An antibody Fv against a dinitrogenase iron-molybdenum cofactor biosynthesis domain

A histidine at the end of a helix sat in the middle of this site, with acidic residues to one side and a lysine and an arginine along the helix itself. The target was a dinitrogenase iron-molybdenum cofactor biosynthesis domain-containing protein from Methanobacteriales. All structures here, and every gain, loss or tie, were computed rather than measured.

Target sequence: MKICIPVTEERGMDSEVSEHFGKTPLFAFYDDEINELEIIKIGGRHSGGGLTPAEIAVNSDADILICANIGSKAINLLRTHGVDVLMGARGTVAETLNMLKRGELTGATNPCKGRH

Starting Fv: VH: QVQLLESGGKLVKPGGSLRLSCAASGFTSRDPVMIWIRQAPGKGLEWISYINRSSTRIIYADSLMGRFTISRDNAKNSLYLQMNSLRTEDTAVYYCARIGLNIDEETGPYTGIDHWGQGTLVTVSS VL: DIVMTQSPLSLPVTPGEPASISCRSSQSSVENDIDRYLEWYLQKPGQSPQLLIYLLSNRASGVPDRFSGSGSGTDFTLKISRVEAEDAGVYYCMQPYEGRTTFGGGTKVEIK

In silico complex, binder last:
Amino acid sequence: MKICIPVTEERGMDSEVSEHFGKTPLFAFYDDEINELEIIKIGGRHSGGGLTPAEIAVNSDADILICANIGSKAINLLRTHGVDVLMGARGTVAETLNMLKRGELTGATNPCKGRH
Amino acid sequence: QVQLLESGGKLVKPGGSLRLSCAASGFTSRDPVMIWIRQAPGKGLEWISYINRSSTRIIYADSLMGRFTISRDNAKNSLYLQMNSLRTEDTAVYYCARIGLNIDEETGPYTGIDHWGQGTLVTVSS
Amino acid sequence: DIVMTQSPLSLPVTPGEPASISCRSSQSSVENDIDRYLEWYLQKPGQSPQLLIYLLSNRASGVPDRFSGSGSGTDFTLKISRVEAEDAGVYYCMQPYEGRTTFGGGTKVEIK
Repeated sequence: MKICIPVTEERGMDSEVSEHFGKTPLFAFYDDEINELEIIKIGGRHSGGGLTPAEIAVNSDADILICANIGSKAINLLRTHGVDVLMGARGTVAETLNMLKRGELTGATNPCKGRH
Repeated sequence: QVQLLESGGKLVKPGGSLRLSCAASGFTSRDPVMIWIRQAPGKGLEWISYINRSSTRIIYADSLMGRFTISRDNAKNSLYLQMNSLRTEDTAVYYCARIGLNIDEETGPYTGIDHWGQGTLVTVSS
Repeated sequence: DIVMTQSPLSLPVTPGEPASISCRSSQSSVENDIDRYLEWYLQKPGQSPQLLIYLLSNRASGVPDRFSGSGSGTDFTLKISRVEAEDAGVYYCMQPYEGRTTFGGGTKVEIK
């Protein structure tokens, strides 16, 4: 399973999760089958083409995007194209992966309505 | 070229169970989002289930009331629908379909159901 | 869940004349951009459905330019400028939302 996490820095598993999906050019990609982490900077030395962060995530191999917060436009695009979206991440990549294992993240657009 | 072929549709009695299969071929990259859509005789299209590439997100139409289970085997390029507690209202042609991974530089990504199977008929009758 | 309402249910058309099909969605929001994601499908007699229009107004590959889609908010329209015999069938609008693909009830186009 491949996991995408927006981050604010390049410190491997210690990288902090970005507060909002669309505010960072840095994305951690973690493959839990081989335990490899890669951090990719999108739009590096030039303006980055024309794809939004959500469009880049759709075009990636990720099965799940895990973030702190994300807008409803990005959620709709990601989920419709088969990228599962989990919210409520905080702290580091390592802490976020532990939250995933413990079922502490939410996929609901409204936490009081966990169905949909 | 992408091809989808459903199988397993037949006559079953109310309360019975049936498993539908969809064989997929011709995919050029990643395993896509797959869906089941049904059409009762003389009626419109009804989406019934969705499964993503890794089976981490699975959704059902509320009208199914937990009676159906979607699954996939990516090694076999196969999609399945397990149908339990069948009712006469479940009589329909069942289509498997895929949501394409399409990106247009001007429009961005879009969902288009670009490939449909031929459908398989399920009849639920005494 | 989204509810898609189509009108008319049946549309008899003389060949060469225009046709117009309406679709209304129960949801719209600028923040989630949902009103851009409207698609039209044609199911010809005895066939599986086929994609005609995606993202409101974009024709799928091989779709003739006599087909055009438009709309905004909750109200959408498919137009056929000059109906041909091969256009007979049932037309469906569909709006995807978070992986749910909700179809309208269909409009049967008949060539008279």

Numbering runs sequentially along each chain. Residues marked heavy or light belong to the antibody, and all others to the target. Each variant was built on the best design so far, the incumbent, and compared with it.

The first variant was light P96K, in CDR-L3, where the proline grazed Asn76 and Thr80. It was predicted to bind far more loosely than the incumbent. No reliable pose emerged; a long, charged side chain may not fit so close to the helix.

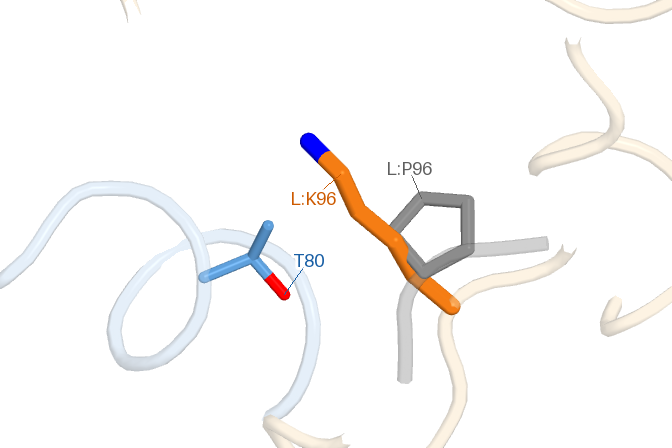
Light P96K laid onto the earlier pose near Thr80, with the old side chain gray, the new one orange and target residues blue. In every panel, a dashed line is a polar contact in that particular model; the text goes by what most predictions agree on, which may be fewer bonds.

Heavy G108D/light E98R changed a CDR-H3 glycine at the edge of Glu55 and a glutamate that formed a salt bridge with Arg79 and hydrogen-bonded through its backbone to Asn76 and Thr80. Computed affinity declined, and the placement became uncertain. Both changes put like charges together, so either could have been responsible.

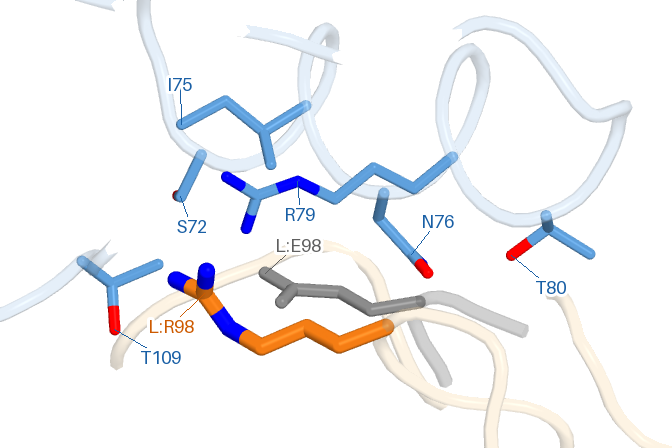
Light E98R laid onto the earlier pose near Asn76, Arg79 and Thr80.

Light G99K replaced a glycine whose backbone hydrogen-bonded to Thr80. This was a large predicted loss for binding, with no dependable pose. The turn may need glycine's small size or backbone freedom, and a lysine would also add positive charge near Arg79.

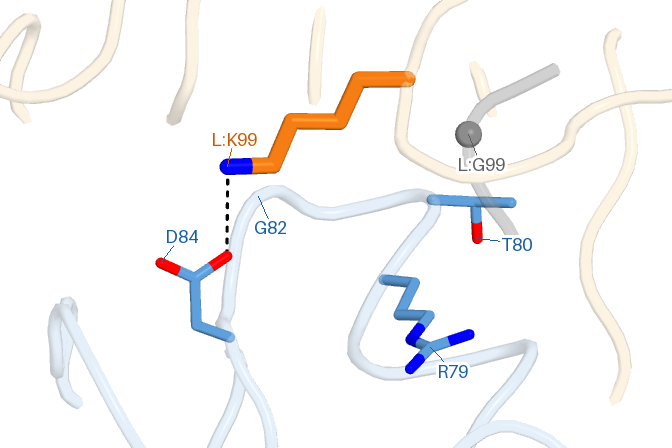
Light G99K with Arg79, Thr80, Gly82 and Asp84.

Heavy Y50T/R53K altered CDR-H2, where the tyrosine hydrogen-bonded to the backbone of Arg79 and Gly82, and the arginine bonded to the Asp61 backbone and paired with Asp63. The modelled result was a much looser binder that could not be placed with confidence. Threonine lacks tyrosine's reach and lysine lacks arginine's broad hydrogen-bonding group, but their effects were not separated.

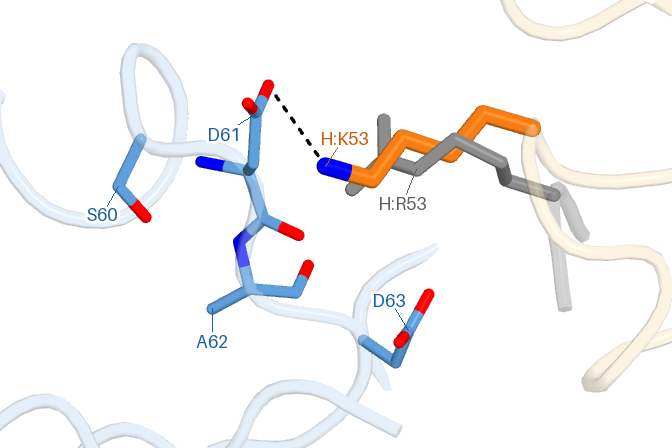
Heavy R53K beside Ser60, Asp61, Ala62 and Asp63.

In heavy N52L/G100S, the asparagine had rested on Gly82 and hydrogen-bonded to its backbone, while the glycine just reached His81. In silico, affinity fell steeply, and no convincing pose remained. Crowding at either position was plausible.

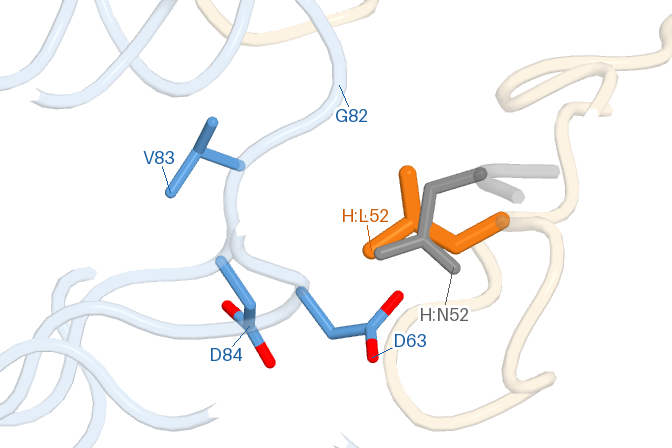
Heavy N52L with Asp63, Gly82, Val83 and Asp84.

Light P96V returned to the proline near Asn76 and Thr80. It was a major loss for predicted binding, again without a trustworthy pose. Since a small hydrophobic residue fared as badly as lysine, the proline probably mattered for shaping the loop.

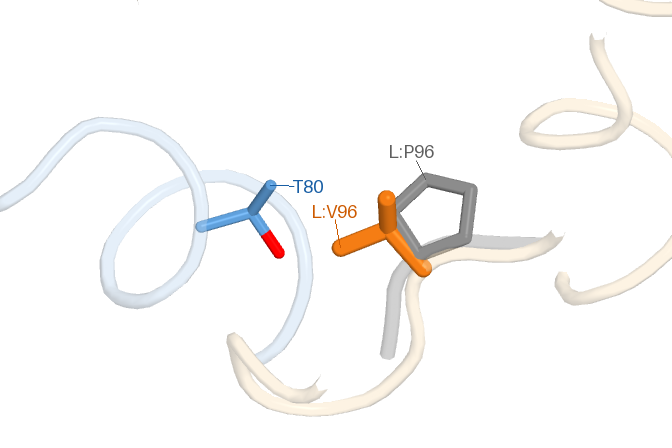
Light P96V laid onto the earlier pose beside Thr80.

Heavy R57Q/P109R replaced an arginine that lay against Arg79 and paired with Asp84, and a CDR-H3 proline that rested on Glu55 and Leu77. The variant was expected to bind much more loosely, and its pose was unresolved. Losing the salt bridge or the proline's rigidity could each account for that.

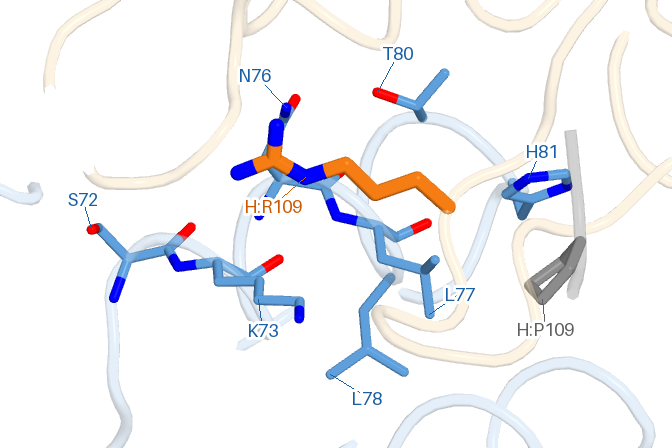
Heavy P109R laid onto the earlier pose near Lys73, Asn76, Leu77, Thr80 and His81.

Heavy S54Y/T111S changed a serine hydrogen-bonded to Asp63 and a threonine in contact with Thr80 and His81. Computed affinity improved, and this became the incumbent. Heavy Tyr54 lay against Met1 and Asp63, while heavy Ser111 kept the His81 contact. Heavy Thr56 gained a hydrogen bond to Asp84 as heavy Arg57 lost its salt bridge there, and heavy Pro109 reached Val58. The ring may have usefully covered more surface, though neither change was tested alone.

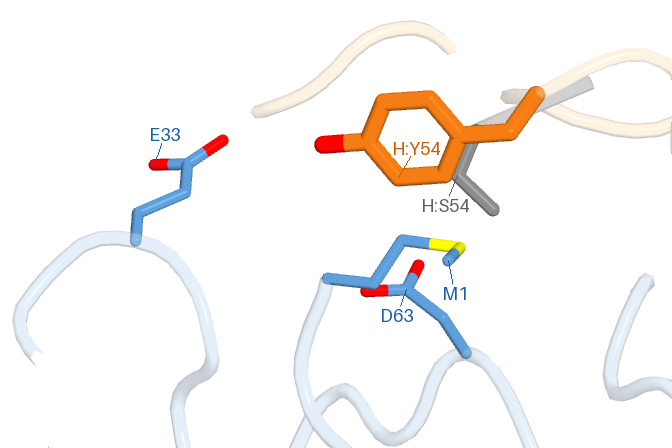
Heavy S54Y with Met1, Glu33 and Asp63.

Light Y97F removed the hydroxyl from a ring that sat on Asn76. It was a predicted gain for binding and was carried forward. The ring stayed on Asn76, but the pose shifted: heavy Ser111 now hydrogen-bonded to His81, and the light Asn32 backbone to Asn76. Heavy Asn52 lost its grip on Gly82, and light Tyr37 its packing on Leu77. The hydroxyl was apparently dispensable, and removing it may have let the Fv settle better.

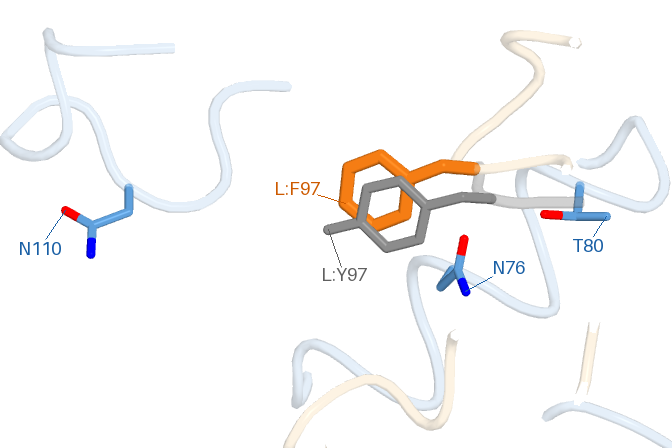
Light Y97F with Asn76, Thr80 and Asn110.

Heavy R57W/E106I replaced the arginine lying on Arg79 and Asp84 and a glutamate that brushed Leu51. The model gave a looser binder than the incumbent. Tryptophan covered the same residues without the like-charge pairing, isoleucine still only brushed Leu51, and heavy Tyr50 and heavy Asn52 regained bonds to Gly82. These contacts did not explain the decline.

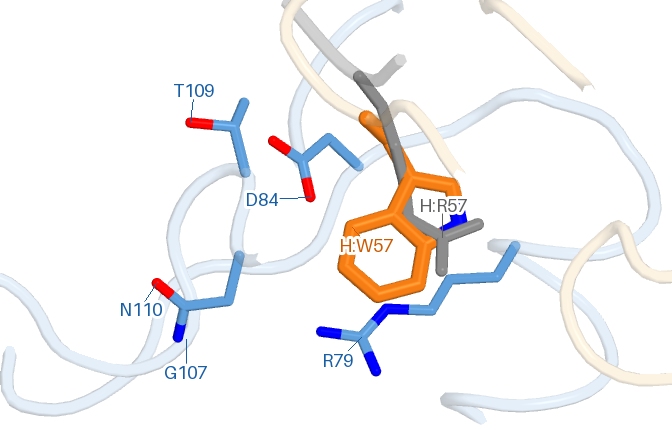
Heavy R57W near Arg79, Asp84, Thr109 and Asn110.

Heavy P32R changed a CDR-H1 proline with no persistent target contact. Predicted affinity dropped sharply. The arginine found no lasting partner either, yet the pose moved. Despite some new contacts, heavy Leu101 and heavy Ser111 lost their hold on His81, and heavy Arg53 its salt bridge to Asp61. The effect was probably indirect, through loop shape.

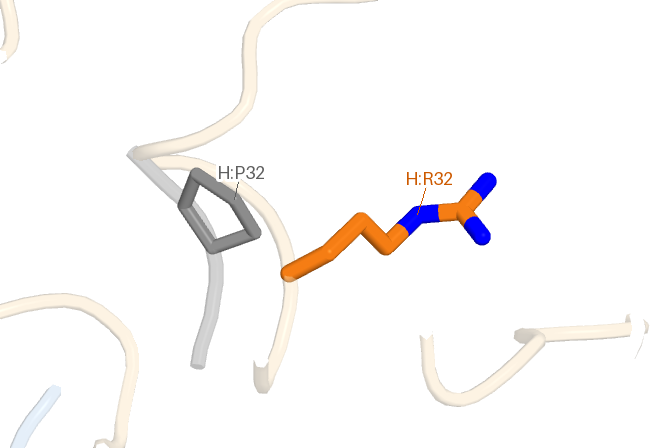
Heavy P32R, with no target residue close enough to draw.

Heavy T56Y replaced the threonine that touched Ile64 and hydrogen-bonded to Asp84. It was a severe computed loss for binding and left no credible pose. Tyrosine would carry its hydroxyl much farther out, probably breaking that bond and crowding the site.

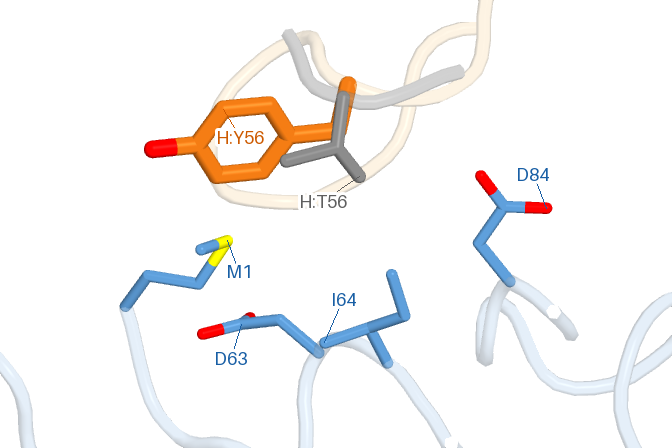
Heavy T56Y with Met1, Asp63, Ile64 and Asp84.

Light Y37G removed a CDR-L1 ring that lightly touched Asn76, Leu77, Thr80 and His81. The variant was predicted to be a far looser binder and could not be docked reliably. The ring may have filled space and supported neighbouring loops, which glycine cannot do.

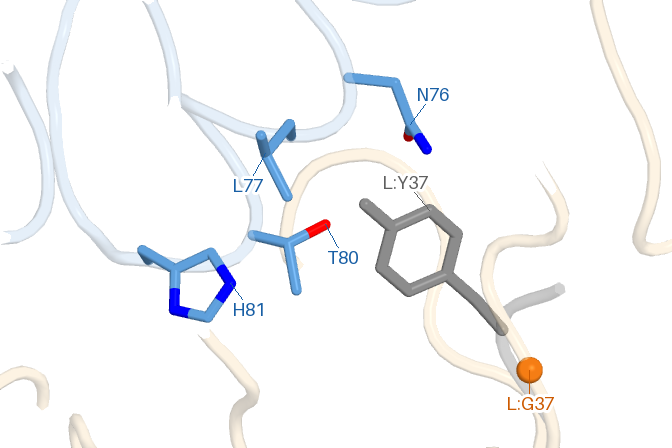
Light Y37G facing Asn76, Leu77, Thr80 and His81.

Heavy N52T changed an asparagine that by then only skimmed Asp63, Gly82 and Asp84. In silico, affinity rose, making this the incumbent. Threonine kept a faint contact with Gly82, and the light Glu98 backbone lost its bond to Thr80. The contacts offered no clear reason, although a compact polar residue may suit this spot better than asparagine or the leucine tried earlier in a pair.

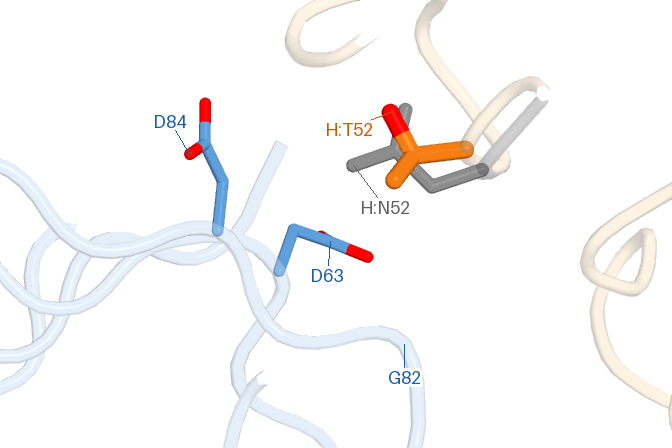
Heavy N52T with Asp63, Gly82 and Asp84.

Heavy P32R was then tried on this background, where the proline still had no regular target contact. It was a large loss for predicted binding, this time with no reliable pose, which again suggested a structural role for the proline.

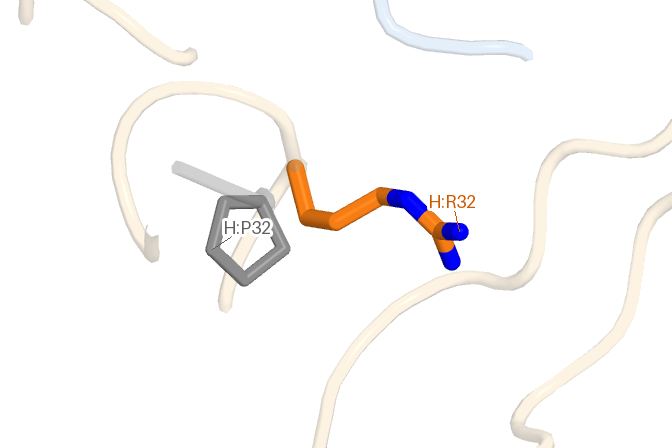
Heavy P32R, with no target residue within drawing range.

Heavy P109I replaced the proline now resting on Glu55 and Val58. The modelled binder was much looser than the incumbent. Isoleucine kept both contacts and added His81, but the pose shifted. Some contacts formed elsewhere, while heavy Thr56 lost its bond to Asp84, the heavy Asp104 backbone its bond to Asn59, and light Asn32 its contact with Ser72. As in the earlier pair containing arginine here, CDR-H3 may have needed the proline's constraint.

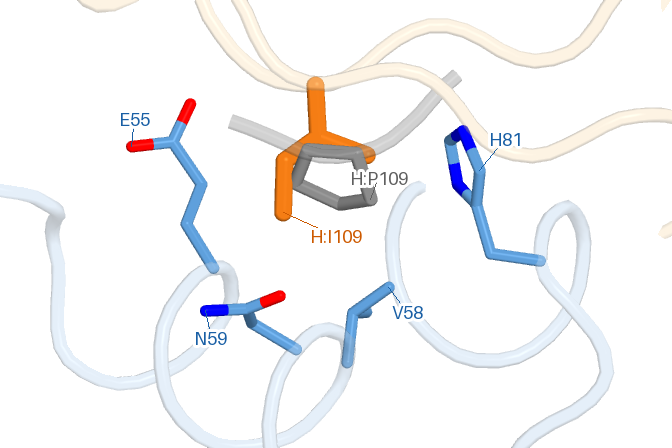
Heavy P109I with Glu55, Val58, Asn59 and His81.

Heavy Y110K changed a tyrosine on the fringe of His81. Computed affinity was about level with the incumbent, which was retained. Lysine stayed just as peripheral. Heavy Ser111 lost its bond to His81, perhaps offset by new backbone bonds from heavy Pro109 to His81 and light Glu98 to Thr80.

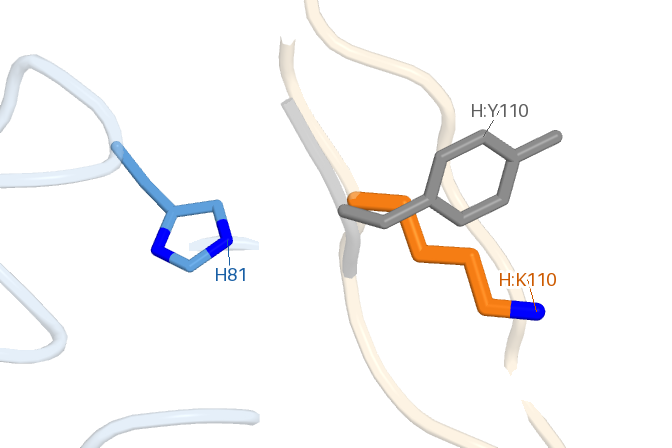
Heavy Y110K beside His81.

The best design carried heavy N52T/S54Y/T111S and light Y97F. It was predicted to bind far better than the start, with a confidently modelled interface.

Final Fv: VH: QVQLLESGGKLVKPGGSLRLSCAASGFTSRDPVMIWIRQAPGKGLEWISYITRYSTRIIYADSLMGRFTISRDNAKNSLYLQMNSLRTEDTAVYYCARIGLNIDEETGPYSGIDHWGQGTLVTVSS VL: DIVMTQSPLSLPVTPGEPASISCRSSQSSVENDIDRYLEWYLQKPGQSPQLLIYLLSNRASGVPDRFSGSGSGTDFTLKISRVEAEDAGVYYCMQPFEGRTTFGGGTKVEIK

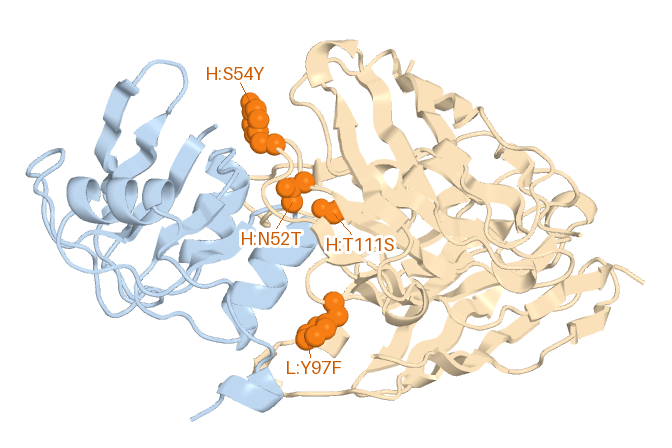
The final complex, with the target pale blue, the binder pale orange and side chains that differ from the start as orange spheres.

For this target, the predictions favored complementary charges around a closely fitted helix. Heavy Arg30 and heavy Arg53 paired with Asp61 and Asp63, while light Asp33 and light Glu98 met Lys73 and Arg79. Short hydroxyl side chains suited heavy 56, bonding to Asp84, heavy 111, bonding to His81, and heavy 52, near Gly82. The preferred design placed aromatic rings at light 97 on Asn76, light 37 on Thr80, heavy 54 on Met1 and heavy 50 at the Arg79 backbone, with heavy Leu101 against Val58 and His81.

The predictions also favored keeping the prolines at heavy 32, heavy 109 and light 96 and the glycine at light 99. They argued against a bulky ring at heavy 56, emptying light 37 and, less certainly because the changes came together, setting like charges opposite Glu55 or Arg79.